# Fitting an antibody to a mixed surface on a DUF2931 protein

How can one antibody surface satisfy aromatic rings, exposed backbone and charges of both signs? That is the problem posed by this site on a DUF2931 family protein from an unclassified Bermanella. Its strands present histidine and tyrosines, while its loops offer glycines, lysines and acidic side chains.

Target sequence, possibly a single domain: MVQKLKQLFLSALLLNLLGCATTIDYMVVGTGTHRDNKVHAGIIEFDNKWTAIGGIMTCCWEWATGTQGIYDTPPPKSVYVKWYDYEPGIYYEATLSLSENLYELATNIPPYHRGVEEVKSHPYLIIGFGENGEVVVWISNSARDGNKTGRVLHEVGRAQAKVVEKDTPRS

Starting antibody Fv: VH: DVQLQESGPSLVKPSQTLSLTCSVTGDSSNLVDWSWIRKFPGNRLEYMGYVFYDGQTNYNPSLKSRISITRDTSKNQYYLDLNSVTTEDTATYYCANGLGEYWGQGTLVTVSA VL: DIVLTQSPATLSVTPGNSVSLSCRASQSVSKFLHWYQQKSHESPRLLIKFTSKSVSGIPSRFSGSGSGTDFTLSINSVETEDFGMYFCQQDWSFPYTFGGGTKLEIK

Computed backbone of the complex, before any changes:
């Protein structure tokens, strides 16, 4: 009797670890750049496994534009990015390691408020393509700031990208 | 140095598809996007669309679903297809890189029955 | 669509004098405003990029200024080779658009 209860408890624990510890139920991936910039993100690849939509962006820093919803995703541990900064005419390439606490941040997203209205949120994974090859990744409870309170923005990765040519093989 | 040259028919009948090729020669390794622009009689320029080197495209909504811009990077060639043409599509067609540093010579296409 | 309005439509000038050509945008295009010259039977030629940045091979008498919605191409001491059409173009917001042009002609 006691031995069967221990086996059932251990089995239930293993199933919980396998089912809960490996995925984020829903997350939105988005991109942005500084106001007055124009950037084309040609490649955004997480964990050498899956890609996000990049494209052209002209706004804004710390905002998620061009958003894409992702279901049942293991918490990403790295992201490879390659983008073009139109004004200097320079390609940038980087691989960022993402914070180990990304899962905790994404699964504990707080609500935010628009005036008196509480807005339930989902995690936003935001990639910011900055000036001079700077790239930053955040987890947030909101796509953008604006007329709201309680927005959180947690940096989960940062790198200084290398200058490359468009045809440079991935390193 | 980079050179662009448009090629294709100079006369197309209404309702047909206008197909043009932009051939790029020289060292274009630092150029990232390629555009089609047309100049109507009366000196009005219209930006038709572009293709980025990764294959992403953007098309002028005025052309709706009639336009397609494609590429063959192994040949360094870029293609314009414009479906269901009318006489209002009569123009000089140019290819250019996205910053407009390099332009082809232009090709006049007349749409006439 | 962002409308670019160029003025004047025609500008008559005696060689040696200086001129300014105007381009006004219906909404901000940031600094993503470019100037082209087109002579008869030629393709457009980029003169100024990103409002005020020089282009290799373009004479220094060409300069650009402005911001947001109000832009100017200046030609210091116009030469006979400068006569032709001038277009502004924005590539800030798609669809990208051209102005209607200014014709620079000999007085």
């Amino acid at each position: 009797m006691v031995q069967k209860l221990k086996q059932l408890f251990l089995s239930a624990l293993l199933l919980n670890l396998l089912g809960c510890a490996t995925t984020i139920d829903y997350m939105v991936v988005g991109t942005g750049t500084h106001r007055d910039n124009k950037v084309h993100a040609g490649i955004i690849e997480f964990d050498n496994k899956w890609t996000a939509i990049g494209g052209i962006m002209t706004c804004c820093w710390e905002w998620a534009t061009g958003t894409q919803g992702i279901y049942d995703t293991p918490p990403p541990k790295s992201v490879y990015v390659k983008w073009y900064d139109y004004e200097p005419g320079i390609y940038y390439e980087a691989t960022l390691s993402l914070s180990e606490n990304l899962y905790e941040l994404a699964t504990n997203i707080p609500p935010y408020h628009r005036g008196v209205e509480e807005v339930k949120s989902h995690p936003y994974l935001i990639i910011g393509f900055g000036e001079n090859g700077e790239v930053v990744v955040w987890i947030s409870n909101s796509a953008r700031d604006g007329n709201k309170t309680g927005r959180v923005l947690h940096e989960v990765g940062r790198a200084q990208a290398k200058v490359v040519e468009k045809d440079t093989p991935r390193s | 140095d980079v050179q662009l040259q448009e090629s294709g028919p100079s006369l197309v009948k209404p309702s047909q598809t206008l197909s043009l090729t932009c051939s790029v020669t020289g060292d274009s390794s630092n150029l990232v996007d390629w555009s089609w622009i047309r100049k109507f009689p009366g000196n009005r320029l219209e930006y038709m669309g572009y293709v980025f080197y990764d294959g992403q495209t953007n098309y002028n909504p005025s052309l709706k679903s009639r336009i397609s811009i494609t590429r063959d990077t192994s040949k360094n060639q870029y293609y314009l297809d414009l479906n269901s043409v009318t006489t209002e599509d009569t123009a000089t067609y140019y290819c250019a890189n996205g910053l407009g540093e390099y332009w082809g010579q232009g090709t006049l296409v007349t749409v006439s029955a | 669509d962002i409308v670019l309005t160029q003025s004047p439509a025609t500008l008559s000038v005696t060689p040696g004098n200086s001129v300014s050509l105007s381009c006004r945008a219906s909404q901000s295009v940031s600094k993503f405003l470019h100037w082209y010259q087109q002579k008869s039977h030629e393709s457009p030629r980029l003169l100024i990029k990103f409002t005020s940045k020089s282009v290799s091979g373009i004479p220094s008498r060409f300069s650009g200024s402005g911001s947001g919605t109000d832009f100017t191409l200046s030609i210091n001491s116009v030469e006979t080779e400068d006569f032709g059409m001038y277009f502004c173009q924005q590539d800030w917001s798609f669809p990208y658009t051209f102005g209607g042009g200014t014709k620079l002609e000999i007085k």

All structures, and all verdicts on whether binding rises, falls or holds, come from computation rather than measurement. HC and LC mark the antibody's heavy and light chains, and residues without either label belong to the target. Numbering is sequential along each chain and follows no antibody scheme.

At the start, HC CDR-H1 and CDR-H2 meet H40, Y84, Y91 and K166, while the LC loops meet D36, K38 and E87. Each candidate adds mutations to the incumbent, the best design so far, and is compared with it.

## 1. HC L31F, HC V32I and LC S30K

What do larger hydrophobic residues in CDR-H1 and a lysine in CDR-L1 do?

Prediction: The candidate is a poorer predicted binder and is set aside. HC F31 keeps the leucine's backbone hydrogen bond to K166, HC I32 adds Y86 to the valine's contacts with Y84 and Y91, and LC K30 replaces a hydrogen bond to D36 with a salt bridge. However, HC S28 loses K166, HC Q56 loses H40 and LC F32 loses N37. These losses may outweigh the local gains.

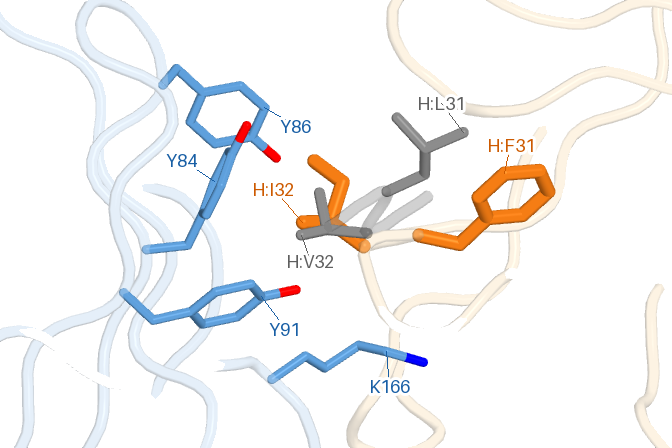
HC V32I and HC L31F near Y84, Y86, Y91 and K166, with old side chains gray, new ones orange and target residues blue. Dashes in these pictures mark polar contacts in a single prediction; a bond that most other predictions lack is treated as absent in the text.

## 2. HC F52Y, LC S30D and LC K31A

How does a hydroxyl in CDR-H2 combine with a more negative CDR-L1?

Prediction: Binding is far less likely, by the model, which finds no reliable placement for the candidate. In the incumbent, HC F52 rests against H40 and Y84, LC S30 hydrogen-bonds to D36, and LC K31 pairs with E87. An aspartate beside D36 could be repelled, and alanine cannot form a salt bridge, but neither effect is isolated.

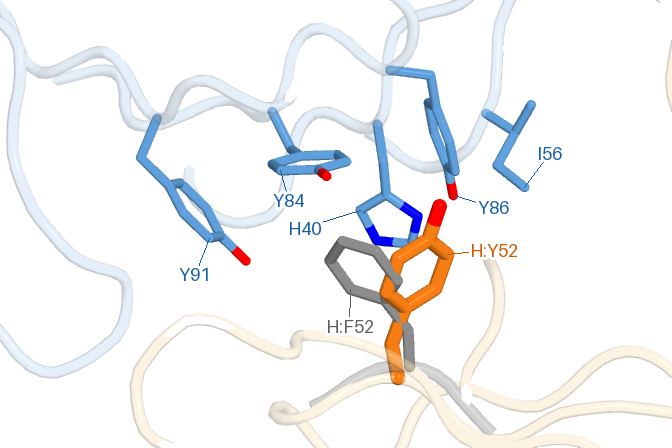
HC F52Y overlaid on the incumbent's pose, near H40, Y84, Y86 and Y91.

## 3. HC F52L, LC K31I and LC D91Q

Can leucine stand in for a ring while CDR-L1 and CDR-L3 each give up a charge?

Prediction: This is a much poorer predicted binder, with no dependable pose. The mutations remove the ring lying against H40 and Y84, along with the salt bridges from LC K31 to E87 and LC D91 to K38. Any of these losses could matter.

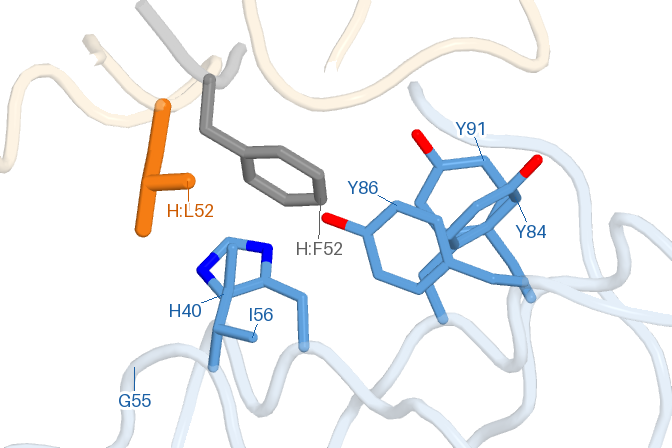
HC F52L with H40, I56, Y84, Y86 and Y91.

## 4. HC D54K and LC Y96D

What follows from reversing a charge in CDR-H2 and adding one in CDR-L3?

Prediction: By the model, the candidate is far less likely to bind, and its position is unresolved. HC D54 hydrogen-bonds to H40 in the incumbent, and LC Y96 to K38. Aspartate might seem a natural partner for K38, but it is much shorter than tyrosine and would add negative charge where LC D91 already supplies it.

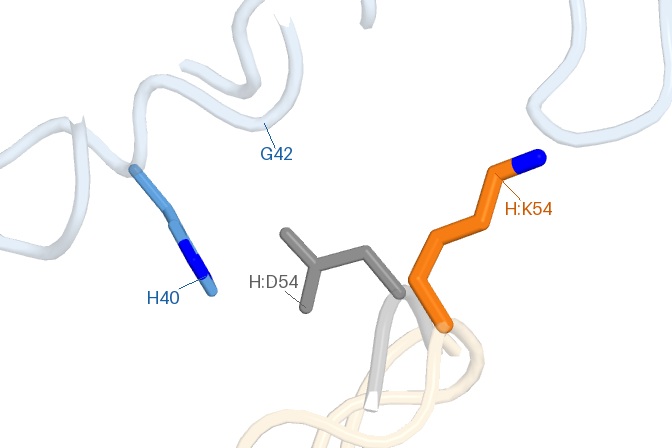
HC D54K beside H40 and G42.

## 5. HC Y53E and HC Q56R

How does CDR-H2 fare with a new acid and a new base?

Prediction: The candidate is a better predicted binder and becomes the incumbent. HC E53 keeps the tyrosine's contacts with Y91 and K166 and adds a hydrogen bond to Y91. Where glutamine only leaned on H40, HC R56 also hydrogen-bonds to it and to the A41 backbone, and touches G55. LC F32 loses N37. The added hydrogen bonds plausibly explain the gain, though the two mutations share the credit.

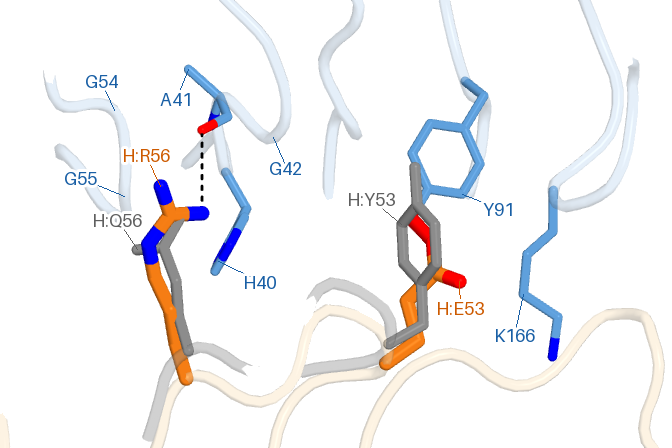
HC Q56R and HC Y53E among H40, A41, G55, Y91 and K166.

## 6. HC S28G, HC V32M and LC F32H

What happens with a more flexible CDR-H1 and a more polar ring in CDR-L1?

Prediction: A far poorer predicted binder results, with no trustworthy pose. The incumbent uses HC S28 for a backbone hydrogen bond to K166, HC V32 to touch Y84 and Y91, and LC F32 to lie against K38. Glycine may loosen the loop, and histidine may suit the lysine less well than phenylalanine does.

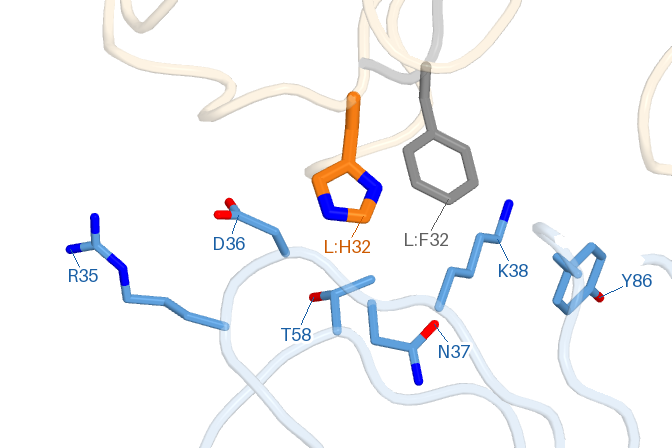
LC F32H near D36, N37, K38 and Y86.

## 7. LC F32Y, LC F50D and LC Y96H

Can each LC loop take a more polar side chain?

Prediction: The model makes binding much less likely and cannot settle on an arrangement. LC F32 and LC Y96 both engage K38 in the incumbent, so its surroundings change from two directions. LC F50 lies against E87, where an aspartate would probably bring repulsion.

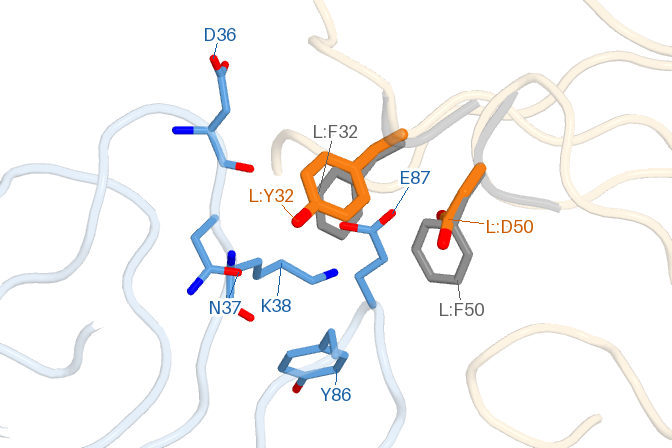
LC F32Y and LC F50D overlaid on the incumbent's pose, near N37, K38, Y86 and E87.

## 8. HC L31E, LC S30H and LC W92Y

What about an acid in CDR-H1, a histidine in CDR-L1 and a smaller ring in CDR-L3?

Prediction: This candidate is a poorer predicted binder, so the incumbent stays. HC E31 retains the backbone bond to K166. LC H30 touches R35 instead of hydrogen-bonding to D36. LC Y92 keeps T58 and bonds to its backbone, but lacks the tryptophan's contacts with D36 and N37. LC F32 picks up those residues, and HC D33 bonds to Y86, yet these gains apparently fall short of compensating.

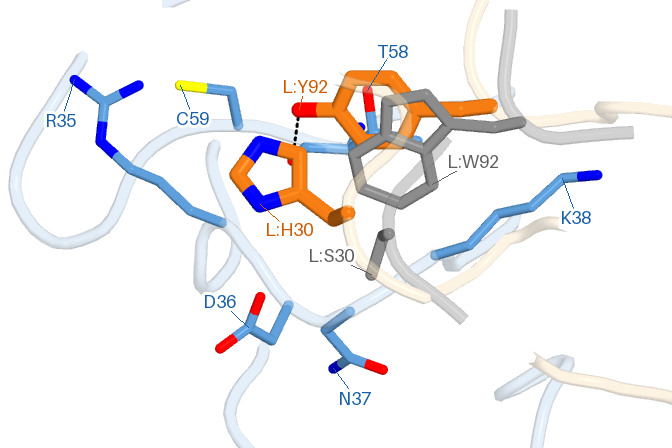
LC W92Y and LC S30H with R35, D36, N37 and T58.

## 9. HC F52M, HC R56S and LC Y96D

Can CDR-H2 and CDR-L3 trade large side chains for lighter ones?

Prediction: The candidate is far less likely to bind, by the model, and has no credible pose. H40 loses both the HC F52 ring and the long reach of HC R56, while K38 loses its tyrosine partner. The damage cannot be assigned to any one mutation.

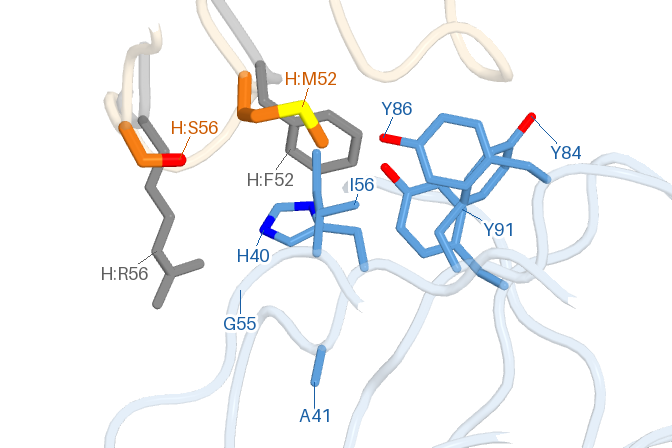
HC F52M and HC R56S near H40, A41, G55 and Y84.

## 10. HC N30R, HC D54T and HC N58Y

What comes of an arginine in CDR-H1 with threonine and tyrosine in CDR-H2?

Prediction: Together they make a better predicted binder, which takes over as incumbent. Neither asparagine had a steady contact. Now HC Y58 hydrogen-bonds to H40 and lies against H40 and I56, while HC R30 only grazes Y84 and E165. HC T54 gives up the aspartate's bond to H40 and sits against G42, where the lack of a side chain leaves room.

Elsewhere, HC S29 gains a hydrogen bond to E165 and a backbone-to-backbone bond with K166, and HC D33 bonds to Y86. HC R56 leaves H40 and bonds to the G54 backbone. The new tyrosine is an attractive explanation, but it is not tested alone.

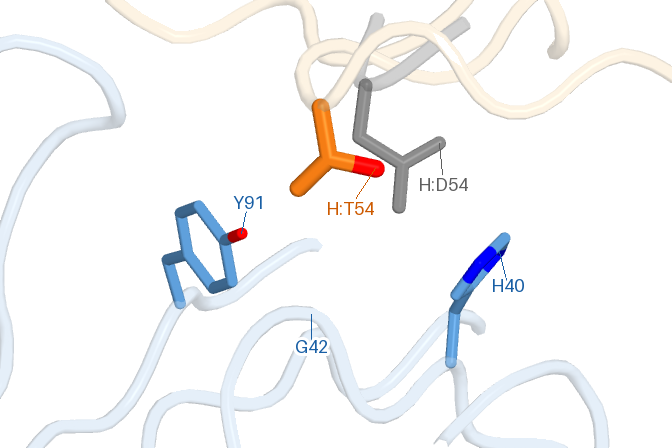
HC D54T beside H40, G42 and Y91.

## 11. HC S28Y, HC V32F and HC R56N

How do two rings in CDR-H1 and a shorter side chain in CDR-H2 compare?

Prediction: The candidate is about as likely to bind, by the model, and the incumbent remains. HC F32 extends the valine's contacts to E165 and K166. HC Y28 touches P169 in place of the backbone bond to K166, and HC N56 loses G54 and merely brushes H40. Hydrogen bonds from HC S29 to E165, HC L31 to K166 and HC D33 to Y86 also vanish. Wider packing may offset the lost bonds.

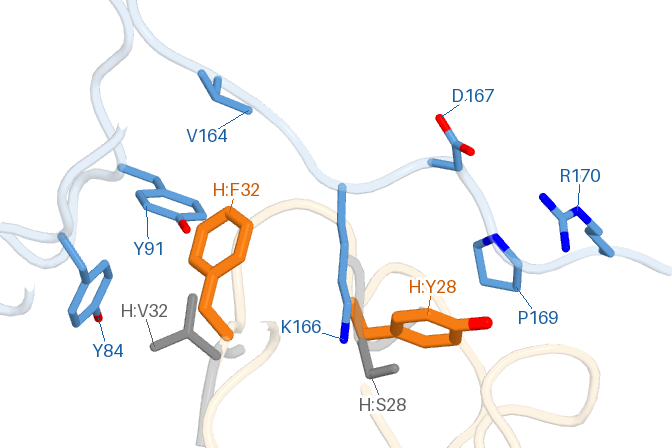
HC V32F and HC S28Y with Y84, Y91, K166 and P169.

## 12. HC F52Y and LC F50W

Can aromatic residues in CDR-H2 and CDR-L2 grow while staying aromatic?

Prediction: The result is a much poorer predicted binder that cannot be placed reliably. In the incumbent, HC F52 sits among H40, Y84 and Y91, and LC F50 lies against Y86 and E87. At least one site seems to have little tolerance for added bulk or polarity.

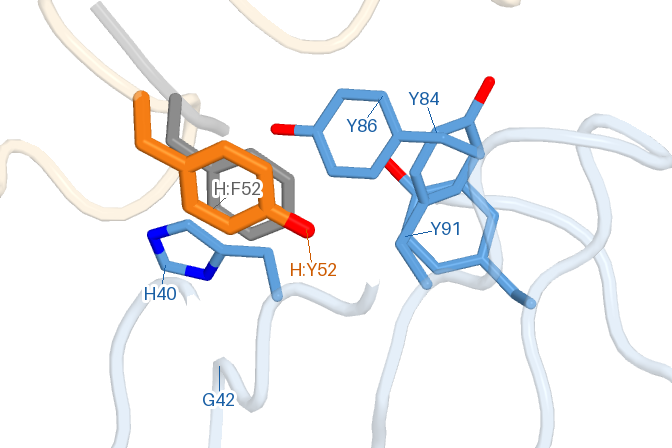
HC F52Y among H40, Y84, Y86 and Y91.

## 13. HC T54I, LC S30Q and LC K53S

What do isoleucine in CDR-H2, glutamine in CDR-L1 and serine in CDR-L2 bring?

Prediction: Binding becomes far less likely, by the model. HC I54 still touches G42, and HC R56 gains G55. But LC S53 loses the salt bridge to E87, and LC Q30 only skims R35 and D36 where serine made a hydrogen bond. LC W92 also loses D36, and HC S29 its backbone-to-backbone bond with K166. A looser hold on both acids may explain the drop.

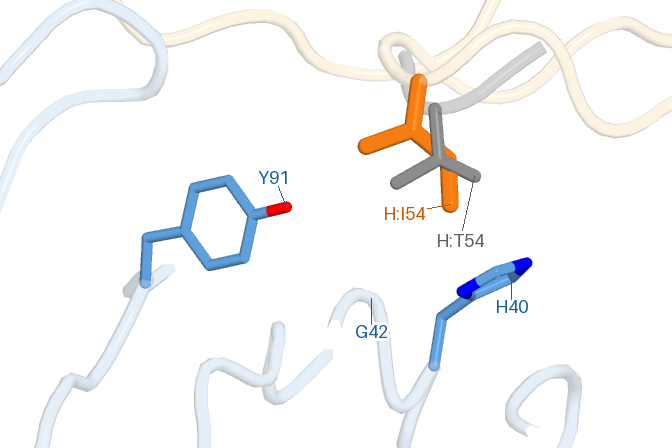
HC T54I beside H40, G42 and Y91.

## 14. HC D33V and LC F50S

What if CDR-H1 loses an acid and CDR-L2 loses a ring?

Prediction: This is a far poorer predicted binder. HC V33 touches Y86 but cannot replace the aspartate's hydrogen bond, and LC S50 makes no lasting contact where phenylalanine met Y86 and E87. Bonds from HC L31 to K166, HC R56 to G54 and LC S30 to D36 also disappear. Weakening the hold on Y86 from both chains may unsettle the wider interface.

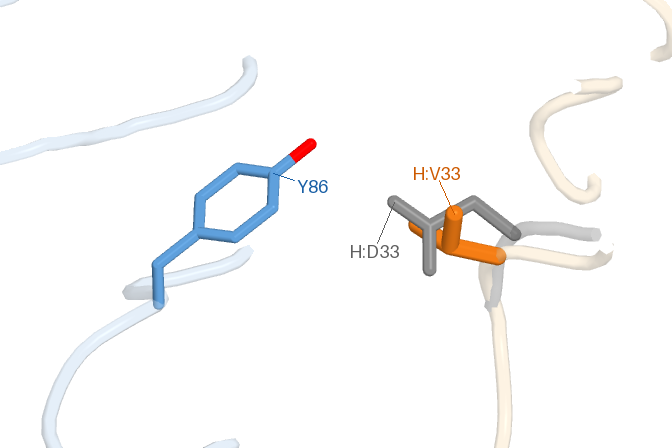
HC D33V beside Y86.

## 15. HC E53D and HC R56E

How does CDR-H2 respond to a shorter acid and a reversed charge?

Prediction: The model finds binding about equally likely, so neither mutation is kept. HC D53 preserves the hydrogen bond to Y91 and the contacts with Y91 and K166. HC E56 bonds to H40 instead of the G54 backbone. Positive charge therefore seems unnecessary at HC position 56.

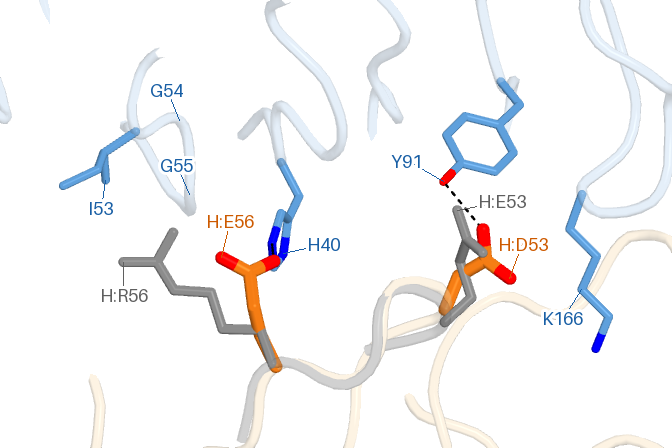
HC E53D and HC R56E with H40, G54, Y91 and K166.

## 16. HC V32F and LC K31A

What is the effect of a ring in CDR-H1 with an alanine in CDR-L1?

Prediction: The candidate is a comparable predicted binder, and the incumbent stands. HC F32 again adds E165 and K166, while LC A31 loses the salt bridge to E87. HC Y78 gains a hydrogen bond to K166 and LC F32 reaches Y86, but HC S28 and HC L31 lose their bonds to K166, and HC S29 its bond to E165. The LC K31 salt bridge appears dispensable here, perhaps because LC K53 still pairs with E87.

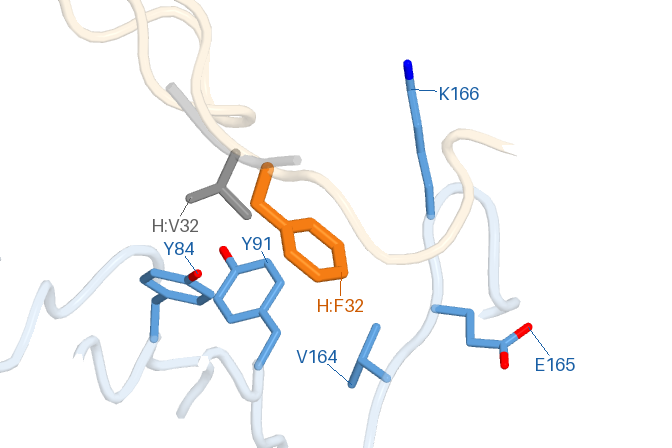
HC V32F with Y84, Y91, E165 and K166.

## The resulting design

Candidate 10 is the best overall, carrying HC N30R, HC Y53E, HC D54T, HC Q56R and HC N58Y with an unchanged LC. It is a far better predicted binder than the start, although confidence in its modelled interface is only moderate.

Final sequence: VH: DVQLQESGPSLVKPSQTLSLTCSVTGDSSRLVDWSWIRKFPGNRLEYMGYVFETGRTYYNPSLKSRISITRDTSKNQYYLDLNSVTTEDTATYYCANGLGEYWGQGTLVTVSA VL: DIVLTQSPATLSVTPGNSVSLSCRASQSVSKFLHWYQQKSHESPRLLIKFTSKSVSGIPSRFSGSGSGTDFTLSINSVETEDFGMYFCQQDWSFPYTFGGGTKLEIK

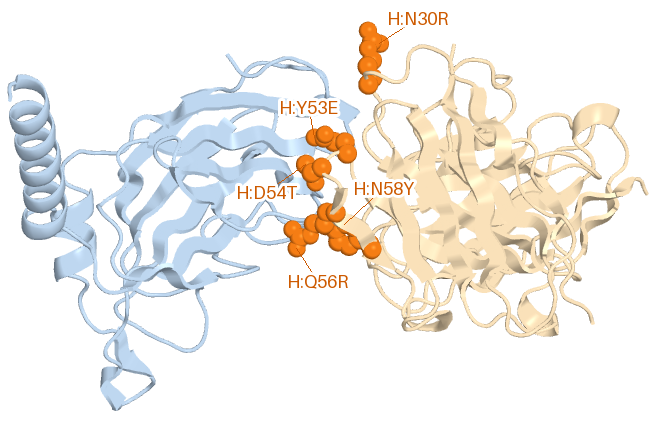
The final complex, with the target pale blue, the binder pale orange and side chains that differ from the start as orange spheres.

## What this target wants from a binder

Because mutations come in groups, these preferences are inferences. Around H40, Y84 and Y91, the predictions favor phenylalanine at HC 52, an acid of either length at HC 53 to bond with Y91, threonine at HC 54 against G42, and tyrosine at HC 58 to engage H40 and I56. HC 56 is more permissive, accommodating arginine, asparagine or glutamate in the combinations tried.

In CDR-H1, the favored design holds K166 through backbone hydrogen bonds and Y86 through HC D33. Valine suits HC 32, and phenylalanine is tolerated there at the apparent cost of some of the loop's hydrogen bonds.

On the LC side, the predictions favor surrounding K38 with LC F32, LC D91 and LC Y96, meeting D36 with LC S30 and LC W92, and keeping LC F50 and LC K53 against E87. They argue most consistently against replacing HC F52, LC F50 or LC Y96, since every candidate that does so, even with another ring, is a far poorer predicted binder.